Scientist: The starting design is an antibody Fv against spermidine N(1)-acetyltransferase from Piscirickettsia.

Target: MAVHAKRVYFRAIEETDIDYLYLWSNDDEINEMLCGWHFPGSKGFIRDWVANQDKDQNNRRFIICNSDDNKPIGTISLVHIDWKNRNAYLGIMIGNKEYQGKGYGEESIKLITDYSFLELDLVRLDTDIIEYNYKSIGLFEKLGWIKEGCKNNFFYRKGKRWHRLSYGIEK

Starting heavy chain (HC) and light chain (LC): VH: QVQLVQSGAEVKKPGASVKVSCKASGYTSIVNYVNWVRQAPGQGLEWMGLINVYNGTPNYAQKLQGRVTMTTDTSTSTAYMELRSLRSDDTAVYYCARFSRLSADYYWGQGTLVTVSS VL: DIQMTQSPSSLSASVGDRVTITCKASQNIFRALGWYQQKPGKAPKRLIYSAQFLDSGVPSRFSGSGSGTEFTLTISNLQPEDFATYYCQQQWGYRFTFGQGTKLEIK

The predicted pose of the binder on its target:
Amino acid sequence: MAVHAKRVYFRAIEETDIDYLYLWSNDDEINEMLCGWHFPGSKGFIRDWVANQDKDQNNRRFIICNSDDNKPIGTISLVHIDWKNRNAYLGIMIGNKEYQGKGYGEESIKLITDYSFLELDLVRLDTDIIEYNYKSIGLFEKLGWIKEGCKNNFFYRKGKRWHRLSYGIEK
Amino acid sequence: QVQLVQSGAEVKKPGASVKVSCKASGYTSIVNYVNWVRQAPGQGLEWMGLINVYNGTPNYAQKLQGRVTMTTDTSTSTAYMELRSLRSDDTAVYYCARFSRLSADYYWGQGTLVTVSS
Amino acid sequence: DIQMTQSPSSLSASVGDRVTITCKASQNIFRALGWYQQKPGKAPKRLIYSAQFLDSGVPSRFSGSGSGTEFTLTISNLQPEDFATYYCQQQWGYRFTFGQGTKLEIK
């Protein structure tokens, strides 16, 4: 099933995406801005990860594609979906640098939010952002996400510790 | 596009209550928070509180806690703000405002003038 | 509630001038601050979100800066249409308080 907006759509992650995922997961500029694990990933690890995407009902991960040329531009995910409490954690990464800073992240967050609230009947999404990722902070605040918390000095990067900022949006 | 239509102007005496309505029309895909903001003549904007129209949970400005009640009727897409024990310094234009996920911007109602005079 | 102290309360300037408006928060709000413009008889319009980012359609002569407790709105090359009242609004949590406003008058 594909989820569509004006310039982007989401699709399942396929084996043909392994090369993109490998490049993106090992790109230092991208990884500096993500909250996740900051270690190089092997192609074998990425391949295994892709092979297991259909086996987990509590995580829904997608490739973001440009609607005009079908080019993969990043990933967007609902993870730790709690079907009882009806919430999930949102992750997004625009990996294709040609498409960064051009509003594709904004469209993708709008699309996944509507999908979550209208199709999955979730009532709340959460995300966390490292404090120096000003673009991501600005994007979520622009889109009406509420800053709800701060975990002090949570991350260690570039010889310094950084805060972890928590954002939420309710249906 | 979302339109917010508020109830008409009201004239009240000190000690009375006022209930202002704010009806969303024209579309959906808006965030479930309705903010209420007032502006006294010649004064700045004062945030009064907000309500989550999906679950009815309000958050009131400390200054107004105990005098304000915000409610919602989802069947009519209408939010309400009631201010009790009115004083002359409650004379203001009262606005509702809602954030649209679609436009990533706030939509404001036209404002409701409430005049409190003896 | 987080108190927002805005200064100056009013100022006068000429077309082409550069003006600066400041806003102080009573506690750390990181970058959760918006700047709004309001013209007489109109609803406020958002200019800046997250302290520094221009909203769509806002001229580049507007700029915002600051974090923590101190924030600044700068308008360069002032134009006649910039004649308005400006408000900061903190956006931390579910309690969105405003500064007192700054009325910008053109000489």

How does it sit?

Colleague: Every structure and binding effect here is a computational prediction, not a measurement. Numbering is sequential along each chain, and residues without HC or LC are the target's. The HC loops reach the helix carrying Lys110 and Phe117, as well as Glu170 and Lys171 at the chain's end. The LC lies against the helix around Tyr134 and Gly138 and the strand from Ile146 to Glu148.

Scientist: With that as the reference, what does tryptophan in place of LC Gly93, in CDR-L3, do?

Colleague: Predicted binding is far weaker. LC Gly93 makes a backbone-to-backbone hydrogen bond with Lys147, and the variant has no reliable placement on the target. A bulky ring probably obstructs that close approach.

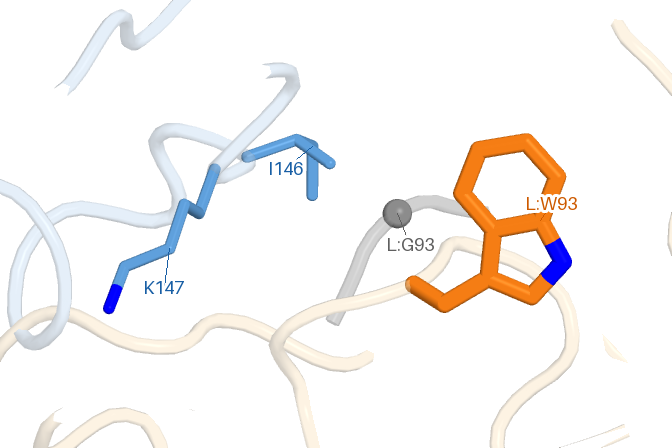
Tryptophan in place of LC Gly93, overlaid on the reference pose near Ile146 and Lys147, with the old side chain gray, the new orange and target residues blue. These views use one predicted model apiece and draw its polar contacts as dashes; the text goes by what most predictions agree on, which may be fewer bonds.

Scientist: And next door, aspartate in place of LC Trp92?

Colleague: That is expected to be a stronger binder, and it becomes the reference. The tryptophan rests against Lys147 and Gly149. Aspartate still touches Lys147 and adds a salt bridge to it, which plausibly outweighs the lost ring and a lost hydrogen bond from HC Asn32 to the Lys171 backbone.

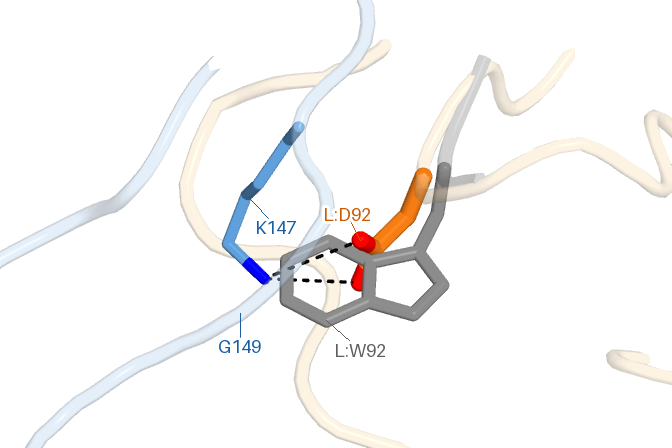
Aspartate in place of LC Trp92, with Lys147 and Gly149.

Scientist: How about glutamate in place of HC Tyr54, asparagine in place of LC Tyr49 and isoleucine in place of LC Ser50?

Colleague: Together they are predicted to destabilize the complex severely, and no dependable pose emerges. In the reference, HC Tyr54 in CDR-H2 hydrogen-bonds to Arg86 and touches Val123 and Lys171. The framework residue LC Tyr49 covers Gly138 and Lys142, and LC Ser50 in CDR-L2 hydrogen-bonds to Glu141. Two rings and that serine hydroxyl go at once, so no single mutation can be blamed.

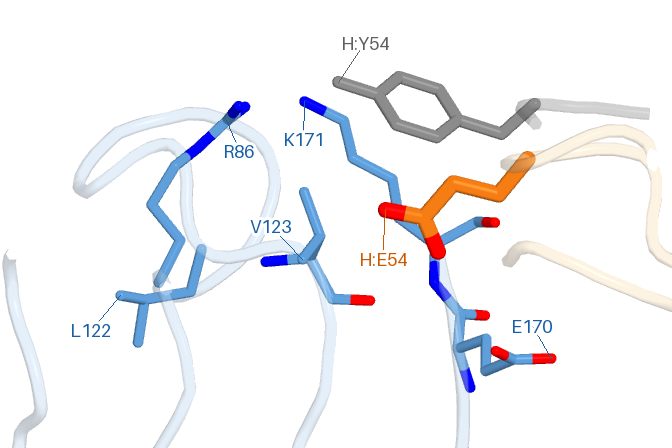
Glutamate in place of HC Tyr54, overlaid on the reference pose near Arg86, Val123 and Lys171.

Scientist: What about lysine in place of HC Arg101, isoleucine in place of LC Ser50 and tyrosine in place of LC Phe53?

Colleague: This is expected to be a much weaker binder, with its position unresolved. HC Arg101 in CDR-H3 leans on Phe117, and LC Phe53 in CDR-L2 on Tyr134 and Gly138. Isoleucine cannot keep the serine's hydrogen bond to Glu141 and features in both combinations, but it is never tested alone.

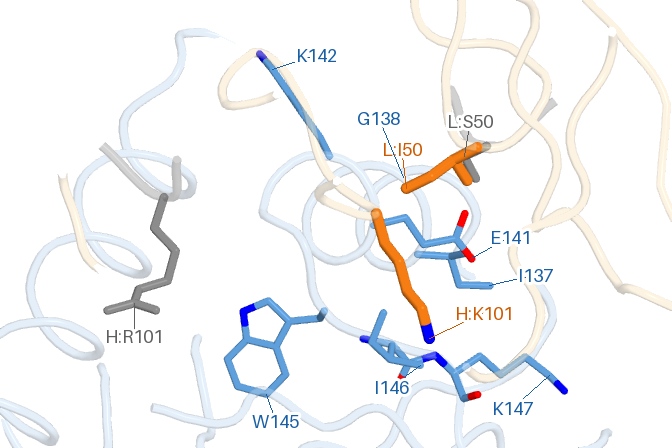
Lysine in place of HC Arg101 and isoleucine in place of LC Ser50, overlaid on the reference pose, with Gly138, Glu141 and Lys142.

Scientist: And methionine in place of HC Arg101?

Colleague: Predicted binding is much weaker, so the reference stays. The arginine's salt bridge with Asp114 in the starting design is already absent from the reference, leaving its contact with Phe117. With no trustworthy pose for the variant, the contacts don't explain so large a drop.

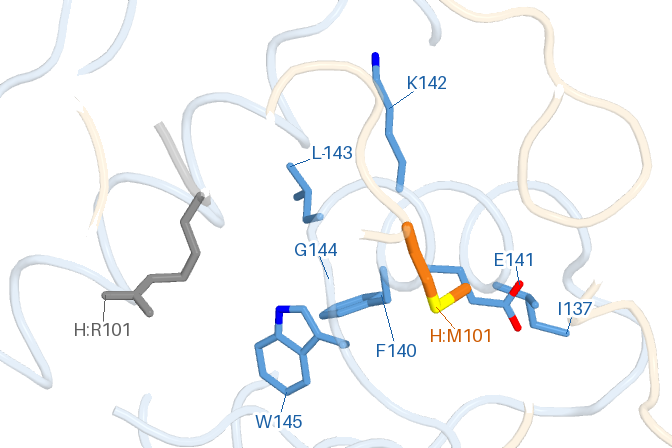
Methionine in place of HC Arg101, overlaid on the reference pose, with Lys142, Leu143 and Gly144.

Scientist: What happens with aspartate in place of LC Gly93?

Colleague: It is predicted to destabilize the complex greatly, leaving no convincing arrangement. A small acid fares badly just as a large aromatic does, suggesting that the backbone bond to Lys147 depends on glycine's compactness or flexibility.

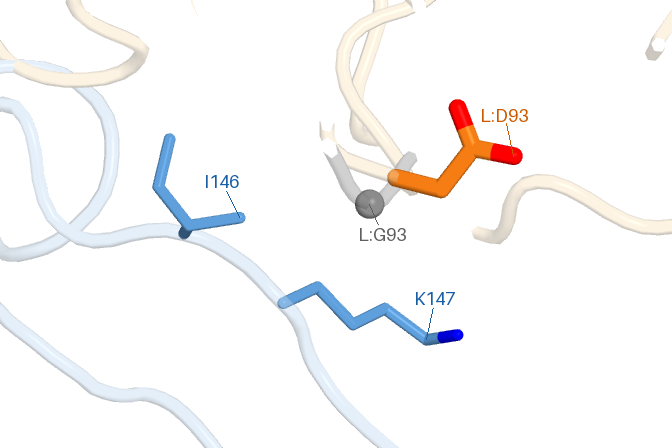
Aspartate in place of LC Gly93, overlaid on the reference pose near Ile146 and Lys147.

Scientist: And serine in place of LC Ala32, in CDR-L1?

Colleague: Predicted binding is essentially unchanged, and alanine stays. Alanine only grazes Glu141, whereas serine hydrogen-bonds to it. Meanwhile, HC Asn32 switches its hydrogen bond from the backbone of Glu170 to that of Lys171, and both HC Tyr54 and LC Asp92 lose packing, perhaps offsetting the gain.

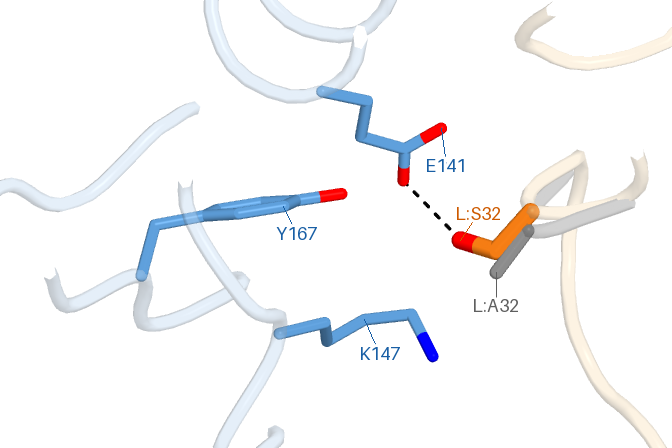
Serine in place of LC Ala32, with Glu141, Lys147 and Tyr167.

Scientist: Next come methionine in place of HC Arg101, proline in place of HC Leu102 and arginine in place of LC Tyr94.

Colleague: The combination is predicted to stabilize the complex and becomes the reference. HC Met101 trades arginine's contact with Phe117 for Lys110, Thr113 and Leu143, while HC Ile30 picks up Phe117 and HC Val31 reaches Ile169. HC Pro102 keeps leucine's backbone hydrogen bond to Lys110 and may stiffen CDR-H3.

In CDR-L3, LC Arg94 touches Ile146 as the tyrosine does, but replaces a hydrogen bond to Glu148 with salt bridges to Glu148 and Glu170, despite the like charge of nearby Arg124. Methionine alone fares badly, so it seems to need one or both companions, and none can take sole credit.

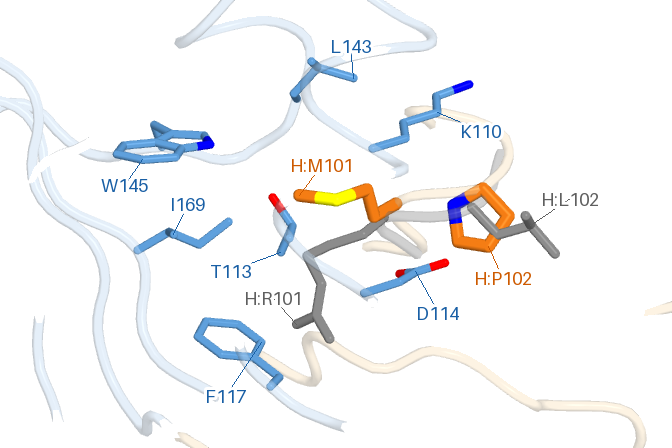
Methionine in place of HC Arg101 and proline in place of HC Leu102, with Lys110, Thr113, Phe117 and Leu143.

Scientist: On this reference, what does serine in place of LC Ala32 do?

Colleague: Predicted binding again stays about level, so it isn't kept. The hydrogen bond to Glu141 reappears, but LC Ser50 loses its packing against that glutamate. The new bond may do little more than repay the cost of displacing water.

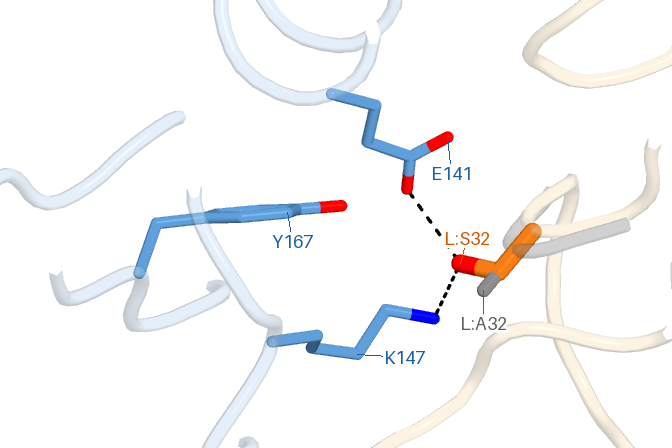
Serine in place of LC Ala32, beside Glu141, Lys147 and Tyr167.

Scientist: And leucine in place of LC Phe53?

Colleague: It is expected to be a weaker binder. Leucine retains Gly138 but loses Tyr134. A flat ring probably spans this helix surface better than a shorter, branched side chain.

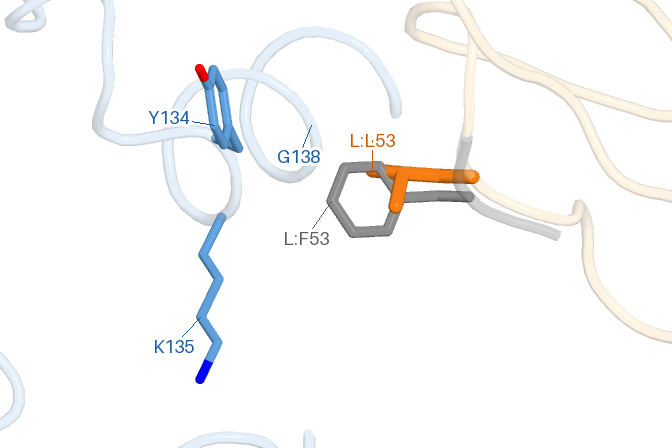
Leucine in place of LC Phe53, with Tyr134, Lys135 and Gly138.

Scientist: What of tryptophan in place of HC Met101, lysine in place of LC Ala32 and methionine in place of LC Phe53?

Colleague: Predicted binding is far weaker, with no credible pose. Tryptophan may crowd methionine's spot by Lys110, Thr113 and Leu143. Lysine may be too long beside Glu141 despite its complementary charge, and the ring against Tyr134 is gone. These effects can't be separated.

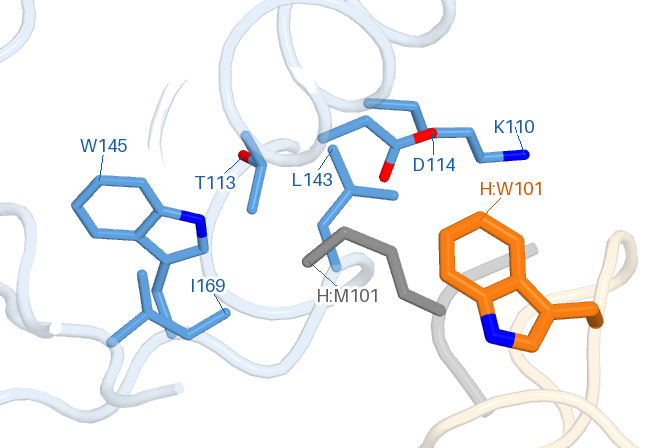
Tryptophan in place of HC Met101, overlaid on the reference pose near Lys110, Thr113 and Leu143.

Scientist: How does phenylalanine in place of LC Asp92 fare?

Colleague: It is predicted to destabilize the complex. The ring touches Lys147 but cannot form the salt bridge, and LC Phe30 loses His163. Gains from HC Tyr54 bonding to Arg86 and LC Phe96 meeting Ile146 apparently don't compensate.

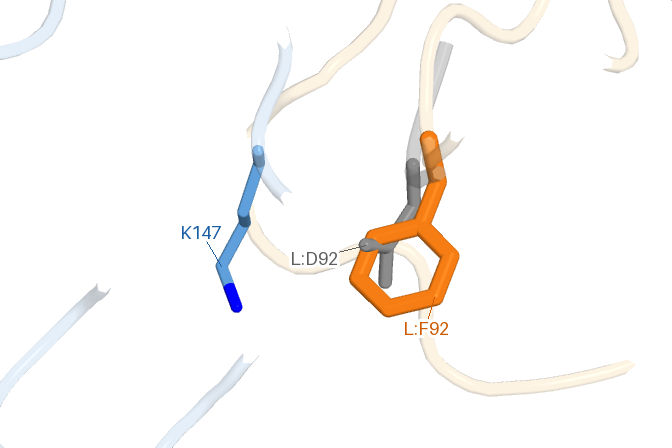
Phenylalanine in place of LC Asp92, with Lys147.

Scientist: And glutamate in place of LC Asp92?

Colleague: Predicted binding is weaker, so aspartate remains. Glutamate keeps both the packing and the salt bridge with Lys147, and LC Phe96 gains Ile146, so the contacts don't account for it. Perhaps the longer, more flexible side chain costs more to hold still.

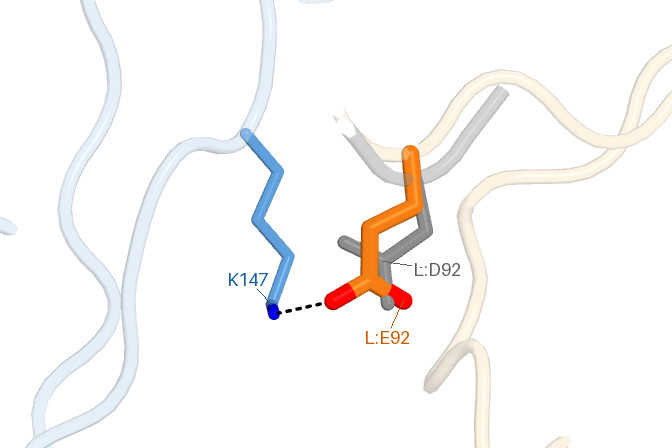
Glutamate in place of LC Asp92, with Lys147.

Scientist: What about tyrosine in place of LC Arg31, in CDR-L1?

Colleague: This round's variant is expected to be a stronger binder and takes over as the reference. Arginine contacts Tyr134, while tyrosine lies against both Tyr134 and Ile137, and LC Gln52 now meets Tyr134 too. An aromatic ring likely suits this largely nonpolar patch better than a charged group.

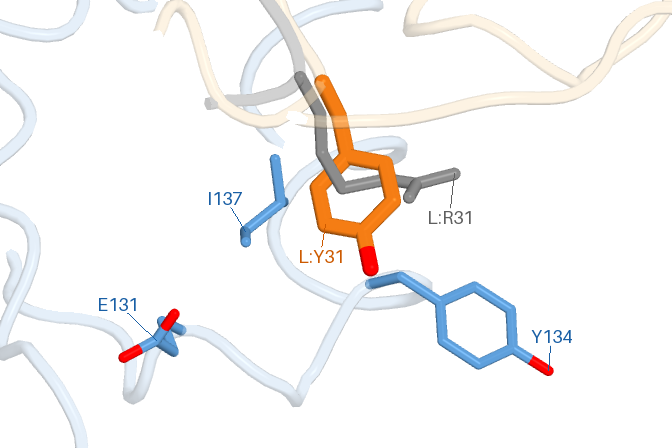
Tyrosine in place of LC Arg31, with Glu131, Tyr134 and Ile137.

Scientist: And aspartate in place of LC Arg94?

Colleague: It is predicted to destabilize the complex sharply, and its placement becomes uncertain. In this reference, the arginine touches Ile146 and pairs with Glu148. Aspartate might suit Arg124, but it would face the negative charges of Glu148 and Glu170, which probably matter more.

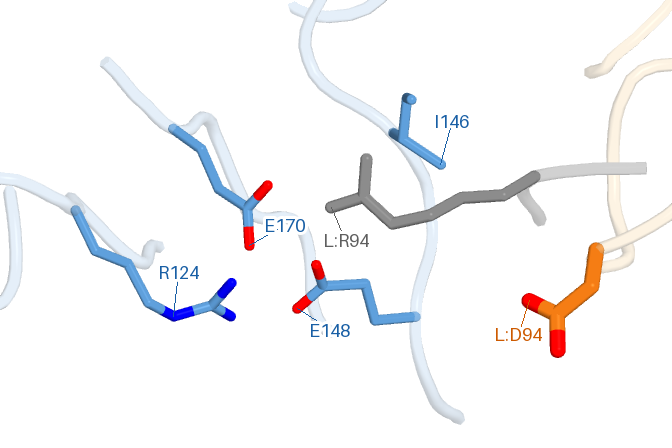
Aspartate in place of LC Arg94, overlaid on the reference pose near Arg124, Ile146, Glu148 and Glu170.

Scientist: What does phenylalanine in place of HC Tyr54 do?

Colleague: Predicted binding is about the same, and tyrosine is retained. Either ring rests against Lys171. The hydroxyl has no bond to Arg86 in this reference, so it appears dispensable.

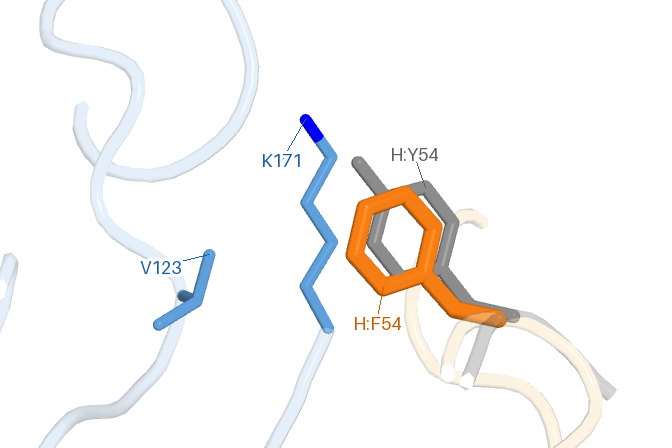
Phenylalanine in place of HC Tyr54, with Val123 and Lys171.

Scientist: Which design comes out best overall?

Colleague: The one carrying HC Met101 and Pro102 with LC Tyr31, Asp92 and Arg94. It is expected to be a much stronger binder than the starting design, and its interface is modelled with confidence.

Final sequences: VH: QVQLVQSGAEVKKPGASVKVSCKASGYTSIVNYVNWVRQAPGQGLEWMGLINVYNGTPNYAQKLQGRVTMTTDTSTSTAYMELRSLRSDDTAVYYCARFSMPSADYYWGQGTLVTVSS VL: DIQMTQSPSSLSASVGDRVTITCKASQNIFYALGWYQQKPGKAPKRLIYSAQFLDSGVPSRFSGSGSGTEFTLTISNLQPEDFATYYCQQQDGRRFTFGQGTKLEIK

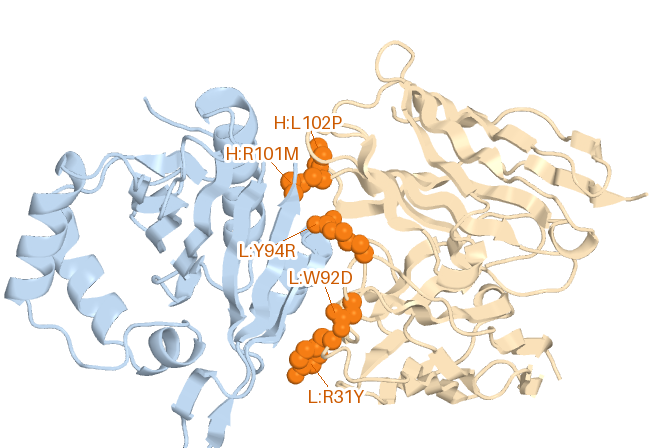
The final complex, with the target pale blue, the binder pale orange and side chains that differ from the start as orange spheres.

Scientist: So what does this target want from a binder?

Colleague: Along the Ile146 to Glu148 strand, the predictions favor a short acid at LC 92 for Lys147, glycine at LC 93 for the backbone bond, and arginine at LC 94 for Glu148. LC Phe30 adds broad packing around Cys150, His163 and Leu165.

On the Tyr134 helix they favor aromatic rings at LC 31 and 53, with LC Tyr49 covering Gly138 and Lys142 and LC Ser50 bonding to Glu141. The HC supplies mostly nonpolar contacts: Ile30 and Val31 on Phe117, Phe99 and Met101 on Leu143, and a ring at position 54 on Lys171. The methionine is favored only in the company of HC Pro102 and LC Arg94.

The predictions argue against replacing LC Gly93, putting an acid at LC 94, lengthening or removing the acid at LC 92, and giving up the ring at LC 53. An extra hydrogen bond from LC 32 brings no predicted gain.